# Shaping an antibody Fv against a prophage tail protein

The target was a P2-like prophage tail protein X-like protein from Pseudomonadota.

Target sequence: MATYRAKEGEMVDEICQLYYGRTQGVVERVYAANRGLAALGPRLPAGTLVELPEVEGEVVESRRVKVPWSQEQ

Starting antibody Fv: VH: QVQLVQSGAEVKKPGASVKVSCKASGYTSTDFLIHWVRQAPGQGLEWMGYIFFKNGVTKYNEKFKGKATMTSDTSASTAYMELSSLRSDDTAVYYCARSTLPSFAFEYWGQGTTVTVSS VL: DIVMTQSPSTLSASVGDRVTITCKASQSVSIYVAWYQQKPGKAPKLLISDASNLQSGVPSRFSGSGSGTEFTLTISSLQPDDFATYFCQQDYSNPLTFGQGTKLEIK

The predicted pose of the binder on its target:
Amino acid sequence: MATYRAKEGEMVDEICQLYYGRTQGVVERVYAANRGLAALGPRLPAGTLVELPEVEGEVVESRRVKVPWSQEQ
Amino acid sequence: QVQLVQSGAEVKKPGASVKVSCKASGYTSTDFLIHWVRQAPGQGLEWMGYIFFKNGVTKYNEKFKGKATMTSDTSASTAYMELSSLRSDDTAVYYCARSTLPSFAFEYWGQGTTVTVSS
Amino acid sequence: DIVMTQSPSTLSASVGDRVTITCKASQSVSIYVAWYQQKPGKAPKLLISDASNLQSGVPSRFSGSGSGTEFTLTISSLQPDDFATYFCQQDYSNPLTFGQGTKLEIK
Repeated sequence: MATYRAKEGEMVDEICQLYYGRTQGVVERVYAANRGLAALGPRLPAGTLVELPEVEGEVVESRRVKVPWSQEQ
Repeated sequence: QVQLVQSGAEVKKPGASVKVSCKASGYTSTDFLIHWVRQAPGQGLEWMGYIFFKNGVTKYNEKFKGKATMTSDTSASTAYMELSSLRSDDTAVYYCARSTLPSFAFEYWGQGTTVTVSS
Repeated sequence: DIVMTQSPSTLSASVGDRVTITCKASQSVSIYVAWYQQKPGKAPKLLISDASNLQSGVPSRFSGSGSGTEFTLTISSLQPDDFATYFCQQDYSNPLTFGQGTKLEIK
């Protein structure tokens, strides 16, 4: 588990993008590991310590992507 | 011991590009940021941005977007910064520096790479 | 961008003097200020983090203080090895910014 110190106005999804390289499957784990973080609002005060949990192996989720131009067969 | 060793001095003509390397050694974890800092002759220090060494995610100072491109290669233990469309006012010493999360203080610095742009 | 303004720009002092360099932020940066020493032809060296935390290997004659908008670096008894340029830097918000530097000259 690593710790990140937020810069003024950073958001949890930005921190997840930096540390994990993604937001999908990790943002919820970060909120679960940090009691009261959601109550601080979307933009964090500088100095907020954010614990960054280890993700159990690779997060596997469905790769069903719908774009306006795609068709399902 | 953590060390950062940069590539040697470069002399370039206007319009060219240059790629500066920063080889990191002596670390046990890749949970660190490599920052790039520029110092023009007789001037102060300007932060250009960072790259998270582990995954290559970058944050740029807006002033240097489009001028600088930062990359990393963990298998070679090296971070890179490429400067494009060089002009004479890009003449400076370019430093890489490391911070280790959660801190953003620059604990380790490379020796600097002088880039000279002249016609 | 947060502007960090150092004073004085140049400071002359004698060996043994107590020297204070000031850094003022254009807005509050809490405690998130670092101080660096740079000698001619060399990379900067980190002295102080988080306003007051002395880095390992830095002589105890160096100290830092401050919070909010005003920060100081103090050398309690100036030594010949201390002539250099000193920079403050905030890491409160992006982009990270440095002060313009203070050149310390030894008489």

The site had two neighbouring parts. Target L18 and Y19, on a helix, met the heavy-chain loops. The target's strand and loop from T3 to E8, together with A46 and G47, met CDR-H3 and the light-chain loops.

Every structure and outcome here was predicted by computer rather than measured. Numbering runs sequentially along each chain. Each round was built from, and compared with, the parent sequence, meaning the best design up to that point.

## 1. Light-chain N94Y

Light-chain N94, in CDR-L3, rested against target K7. Checked in silico, N94Y looked like a major upgrade and was carried forward. The tyrosine hydrogen-bonded to target Y4 and lay against K7 and E10, while heavy-chain P102 gained a backbone hydrogen bond with target R5. In this background, the ring's greater reach probably helped seat the loops.

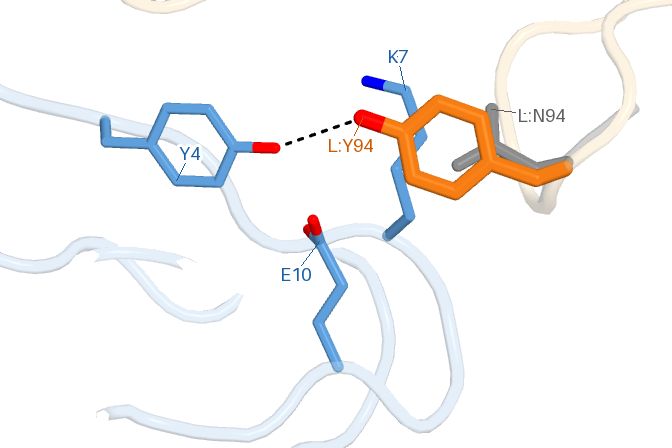
Light-chain N94Y is shown with the old side chain gray, the new one orange, and target Y4, K7 and E10 blue. Dashes in these pictures mark polar contacts in a single prediction; the text counts only contacts that most of the models share.

## 2. Heavy-chain D31W + F104Y + light-chain L96W

Heavy-chain D31 hydrogen-bonded to target Y19, heavy-chain F104 covered target Y4 and K7, and light-chain L96 grazed that lysine. The predicted effect on binding was severely detrimental. No reliable pose emerged; the larger side chains may have crowded the interface.

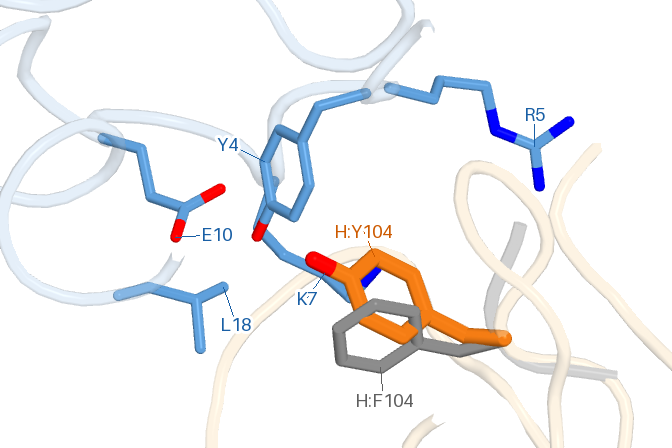
Heavy-chain F104Y is overlaid on the parent's pose near target Y4, K7 and E10.

## 3. Light-chain Y94I

Light-chain Y94 contacted target Y4, K7 and E10. The Y94I variant was modelled as a weaker binder than its parent. Isoleucine merely brushed target K7, suggesting that a shorter, branched side chain could not span the same surface.

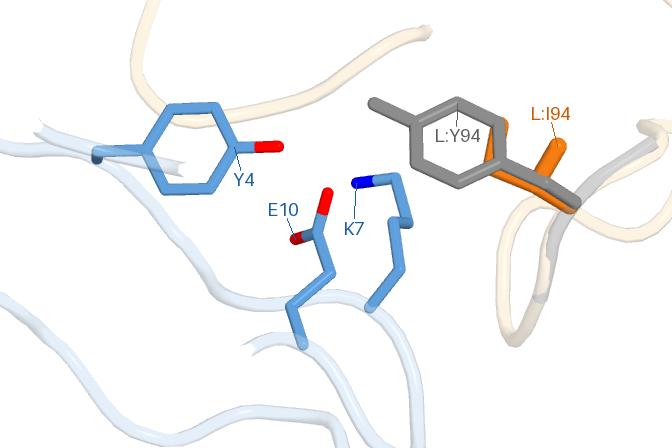
Light-chain Y94I appears beside target Y4, K7 and E10.

## 4. Heavy-chain F52L

Heavy-chain F52, in CDR-H2, lay against target L18 and Y19. F52L yielded a binder predicted to grip far less firmly. Leucine kept both partners, and heavy-chain K54 now touched target Y19. The contacts did not explain the loss, though a flat ring may have fitted more closely.

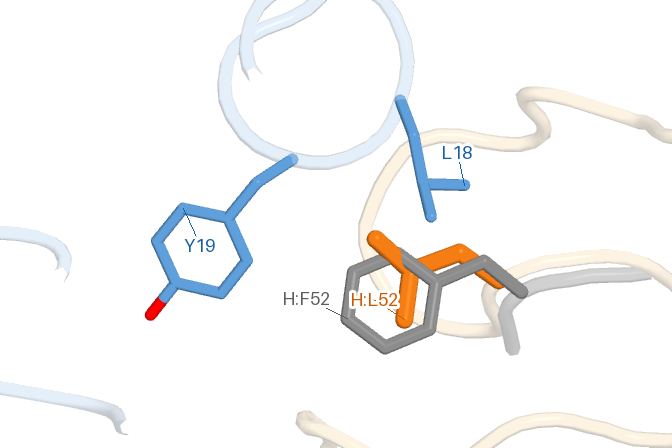
Heavy-chain F52L appears beside target L18 and Y19.

## 5. Heavy-chain Y50M + F52Y + light-chain D91W

Heavy-chain Y50 and F52 shared target L18, with F52 also meeting target Y19. Light-chain D91 formed a salt bridge with target R5. In silico, the combination looked like a steep downgrade. The Fv docked differently: heavy-chain M50 met target A38 and A39, heavy-chain Y52 met target Y31, and light-chain W91 met target M11 and P42. Disturbing both parts of the site probably undid the original pose.

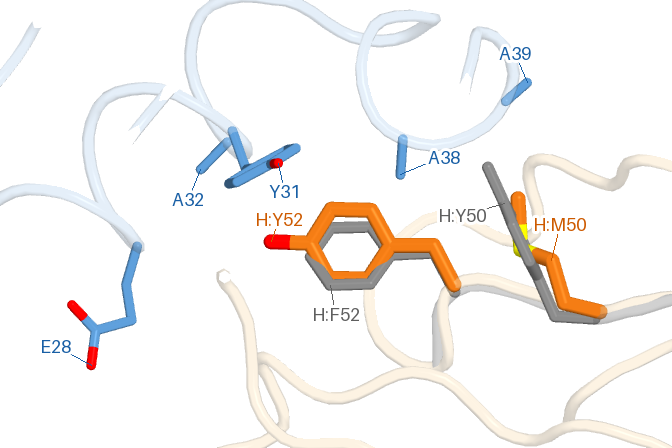
Heavy-chain Y50M + F52Y appear near target Y31, A38 and A39, with the parent overlaid on the new pose.

## 6. Heavy-chain F52D + P102Y + light-chain Y92Q

Heavy-chain F52 covered the target helix, heavy-chain P102 met target T3 through R5, and light-chain Y92 held target E8 and A46. The computed effect was strongly unfavorable. The aspartate found no stable partner, the new tyrosine lost target Y4, and the glutamine kept only the backbone-to-backbone hydrogen bond of the two to target E8. Heavy-chain D31 also released target Y19. A charge facing hydrophobic surface plausibly contributed.

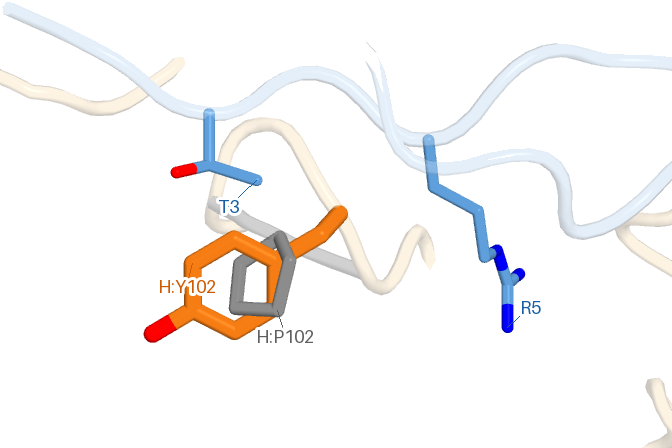
Heavy-chain P102Y appears near target T3 and R5, with the parent overlaid on the new pose.

## 7. Light-chain S93N

Light-chain S93 only skimmed target K7 and E8. The S93N variant was predicted to be much the weaker binder. Asparagine made similarly faint contact. Light-chain D91 gained a backbone hydrogen bond to target K7, but heavy-chain P102 lost its bond to target R5, hinting at a shift in how the loops sat.

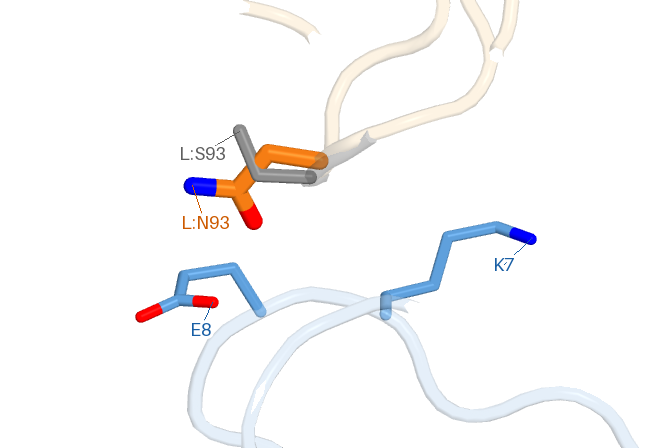
Light-chain S93N appears beside target K7 and E8.

## 8. Light-chain S93Y

The same serine, at the fringe of target K7 and E8, became tyrosine. The modelled grip was less firm than the parent's. The ring leaned on target E8, and the hydrogen-bond exchange of round 7 recurred. Light-chain D50 also lost a salt bridge to target R5, and light-chain Y92 a hydrogen bond to target E8. Serine perhaps served by leaving its neighbours undisturbed.

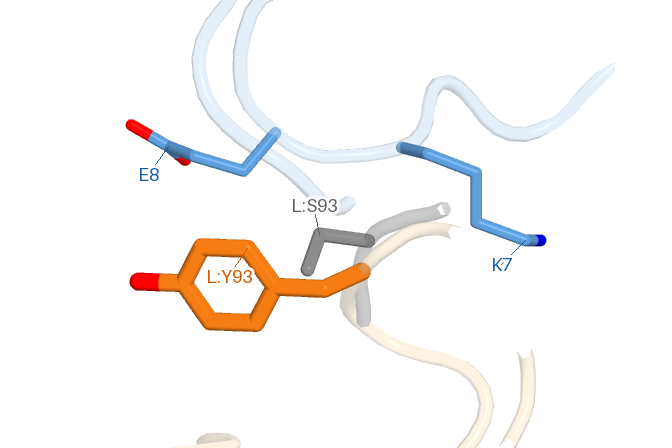
Light-chain S93Y appears beside target K7 and E8.

## 9. Heavy-chain F52R

Arginine replaced the heavy-chain ring covering target L18 and Y19. Computationally, F52R looked like a large downgrade. It touched both residues and hydrogen-bonded to the target Y19 backbone, but heavy-chain P102 lost its hold on target T3 and R5. A flexible, charged side chain was probably a poor match for this patch.

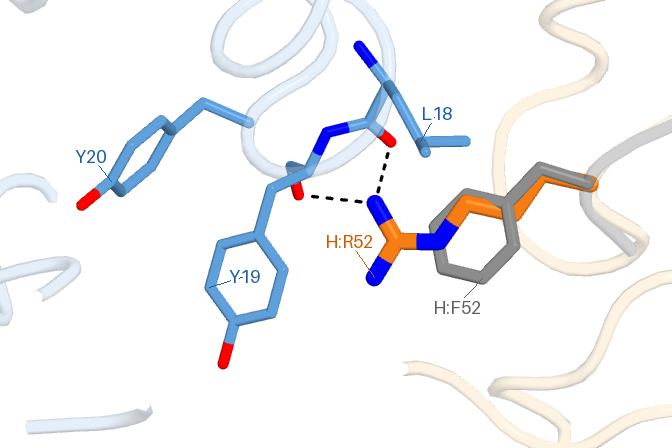
Heavy-chain F52R appears near target L18, Y19 and Y20, with the parent overlaid on the new pose.

## 10. Heavy-chain L101Y + light-chain Y92H + Y94D

Heavy-chain L101 bridged target Y4 and Y19, while light-chain Y92 and Y94 hydrogen-bonded to target E8 and Y4, respectively. The expected effect on binding was highly detrimental. The new tyrosine kept leucine's partners, but both of those hydrogen bonds vanished. Light-chain D94 formed a salt bridge with target K7 while approaching target E10, so repulsion may have offset attraction. No substitution could be blamed alone.

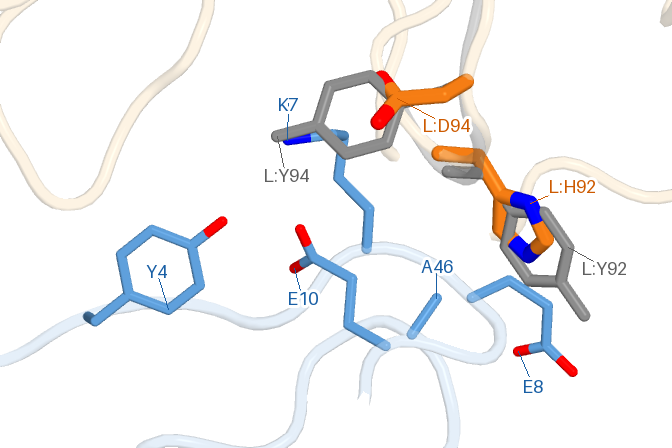
Light-chain Y92H + Y94D appear beside target Y4, K7, E8, E10 and A46.

## 11. Heavy-chain N55E + L101Y + light-chain Y32Q

Heavy-chain N55 hydrogen-bonded to the backbone of target L18 and Y19, heavy-chain L101 touched target Y4 and Y19, and light-chain Y32 covered target R5, A46 and G47. This variant was computed to be a far weaker binder. It could not be placed confidently, leaving the cause unresolved.

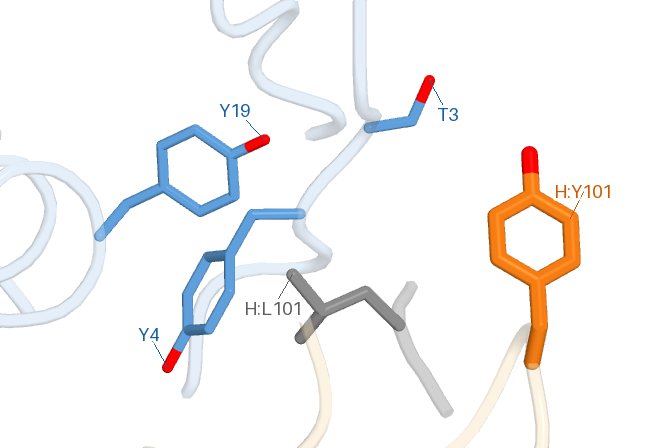
Heavy-chain L101Y is overlaid on the parent's pose near target T3, Y4 and Y19.

## 12. Heavy-chain F52H

Histidine replaced the heavy-chain phenylalanine on target L18 and Y19. F52H gave a looser predicted grip. Histidine retained only target L18. Although nearby residues gained contacts, heavy-chain D31 lost target Y19 and heavy-chain L101 lost target Y4. The penalty was milder than for leucine or arginine, suggesting that a smaller, polar ring partly stood in for phenylalanine.

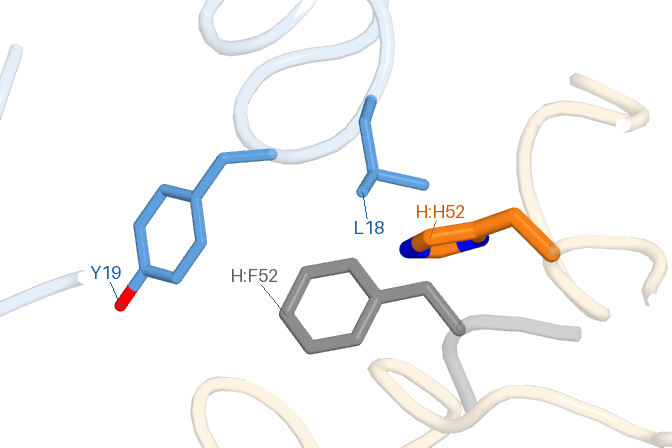
Heavy-chain F52H appears beside target L18 and Y19.

## 13. Heavy-chain F32Y + P102I + A105S

Heavy-chain P102, in CDR-H3, met target T3, Y4 and R5; heavy-chain F32 and A105 made no lasting target contact. Checked in silico, the trio looked like an upgrade and became the parent sequence. Isoleucine kept proline's partners, the other two positions still lacked steady contacts, and heavy-chain L101 gained a backbone-to-backbone hydrogen bond with target R5. Removing proline's constraint may have let the loop settle against the strand, but no variant isolated that substitution.

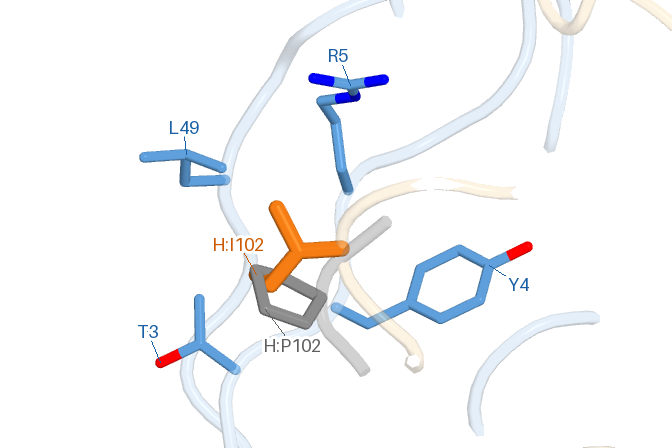
Heavy-chain P102I appears beside target T3, Y4, R5 and L49.

## 14. Heavy-chain N55V

Heavy-chain N55 hydrogen-bonded to the backbone of target L18 and Y19. The predicted effect of N55V was neutral, and the parent stayed. Valine only grazed target L18 through G21. The lost bonding was apparently worth little, perhaps because water could replace it.

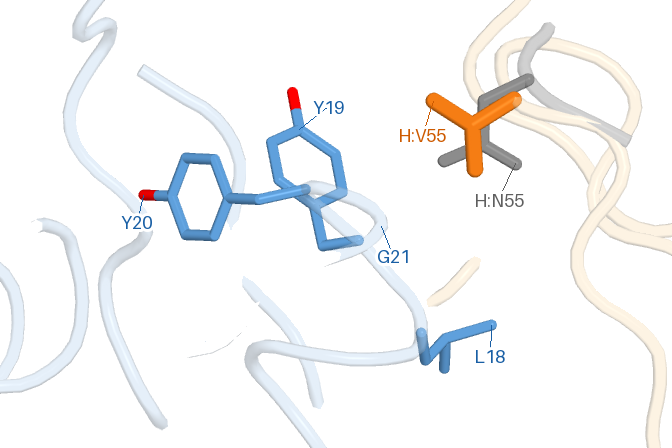
Heavy-chain N55V appears beside target L18, Y19, Y20 and G21.

## 15. Heavy-chain I102L + light-chain Y32F + Y94F

Heavy-chain I102 lay on target T3 and Y4, light-chain Y32 covered target R5, A46 and G47, and light-chain Y94 hydrogen-bonded to target Y4. The variant was modelled as neither stronger nor weaker and was not kept. Leucine lost target Y4 but kept the backbone bond to target R5. Both phenylalanines preserved the ring packing, suggesting that the hydroxyls were dispensable in this combination.

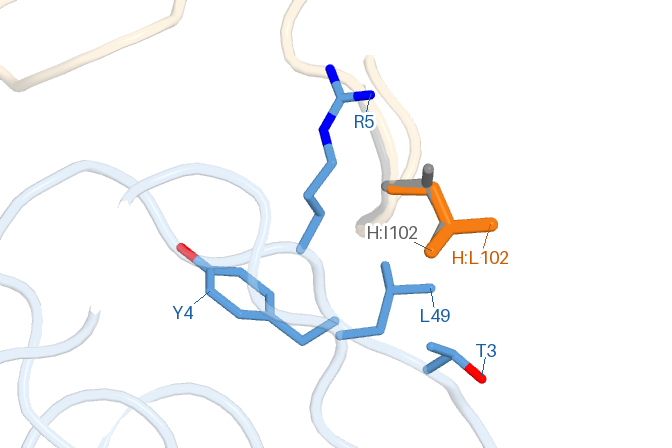
Heavy-chain I102L appears beside target T3, Y4, R5 and L49.

## 16. Light-chain Y94N

Light-chain Y94, touching target Y4, K7 and E10, reverted to asparagine. The resulting binder was predicted to grip about as firmly, and the parent stayed. Asparagine lost the bond to target Y4 and scarcely reached K7 and E10. The contacts did not explain the contrast with round 1; the heavy-chain substitutions of round 13 may have reduced reliance on this position.

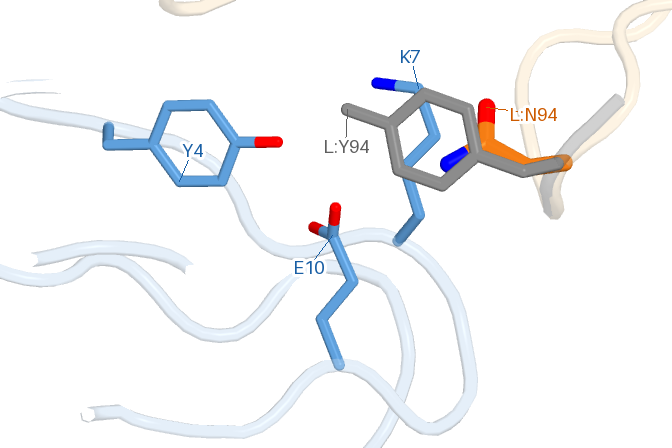
Light-chain Y94N appears beside target Y4, K7 and E10.

## What the predictions favored

The best design came from round 13 and carried heavy-chain F32Y + P102I + A105S + light-chain N94Y. It was predicted to bind far better than the start, with a confidently modelled interface.

Final design: VH: QVQLVQSGAEVKKPGASVKVSCKASGYTSTDYLIHWVRQAPGQGLEWMGYIFFKNGVTKYNEKFKGKATMTSDTSASTAYMELSSLRSDDTAVYYCARSTLISFSFEYWGQGTTVTVSS VL: DIVMTQSPSTLSASVGDRVTITCKASQSVSIYVAWYQQKPGKAPKLLISDASNLQSGVPSRFSGSGSGTEFTLTISSLQPDDFATYFCQQDYSYPLTFGQGTKLEIK

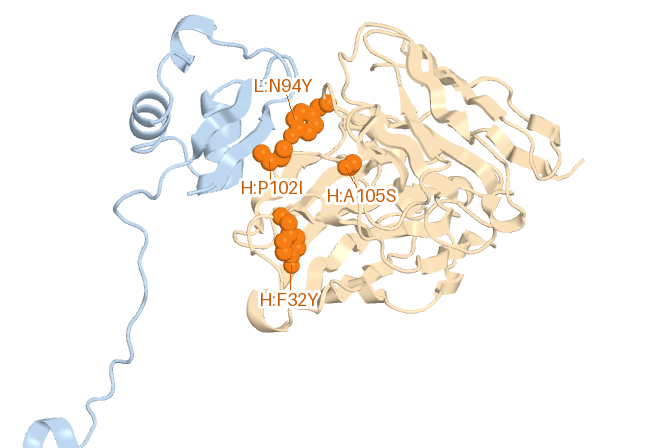
The final complex shows the target pale blue, the binder pale orange, and the substituted side chains as orange spheres.

On target L18 and Y19, the predictions favored a nonpolar aromatic ring, heavy-chain F52, while nearby N55 tolerated valine. Along the target strand, they favored hydrophobic heavy-chain L101, I102 and F104, with backbone hydrogen bonds to target R5. That arginine was also met by acidic light-chain D50 and D91 and a ring at light-chain position 32, although none was varied alone.

In CDR-L3, the favored pattern was light-chain Y92 against target E8, a small serine at 93, and an aromatic ring at 94, whose benefit depended on the background. The predictions argued against aliphatic, charged or polar replacements for heavy-chain F52, against enlarging light-chain S93, and against changing the size or charge of several contact residues at once.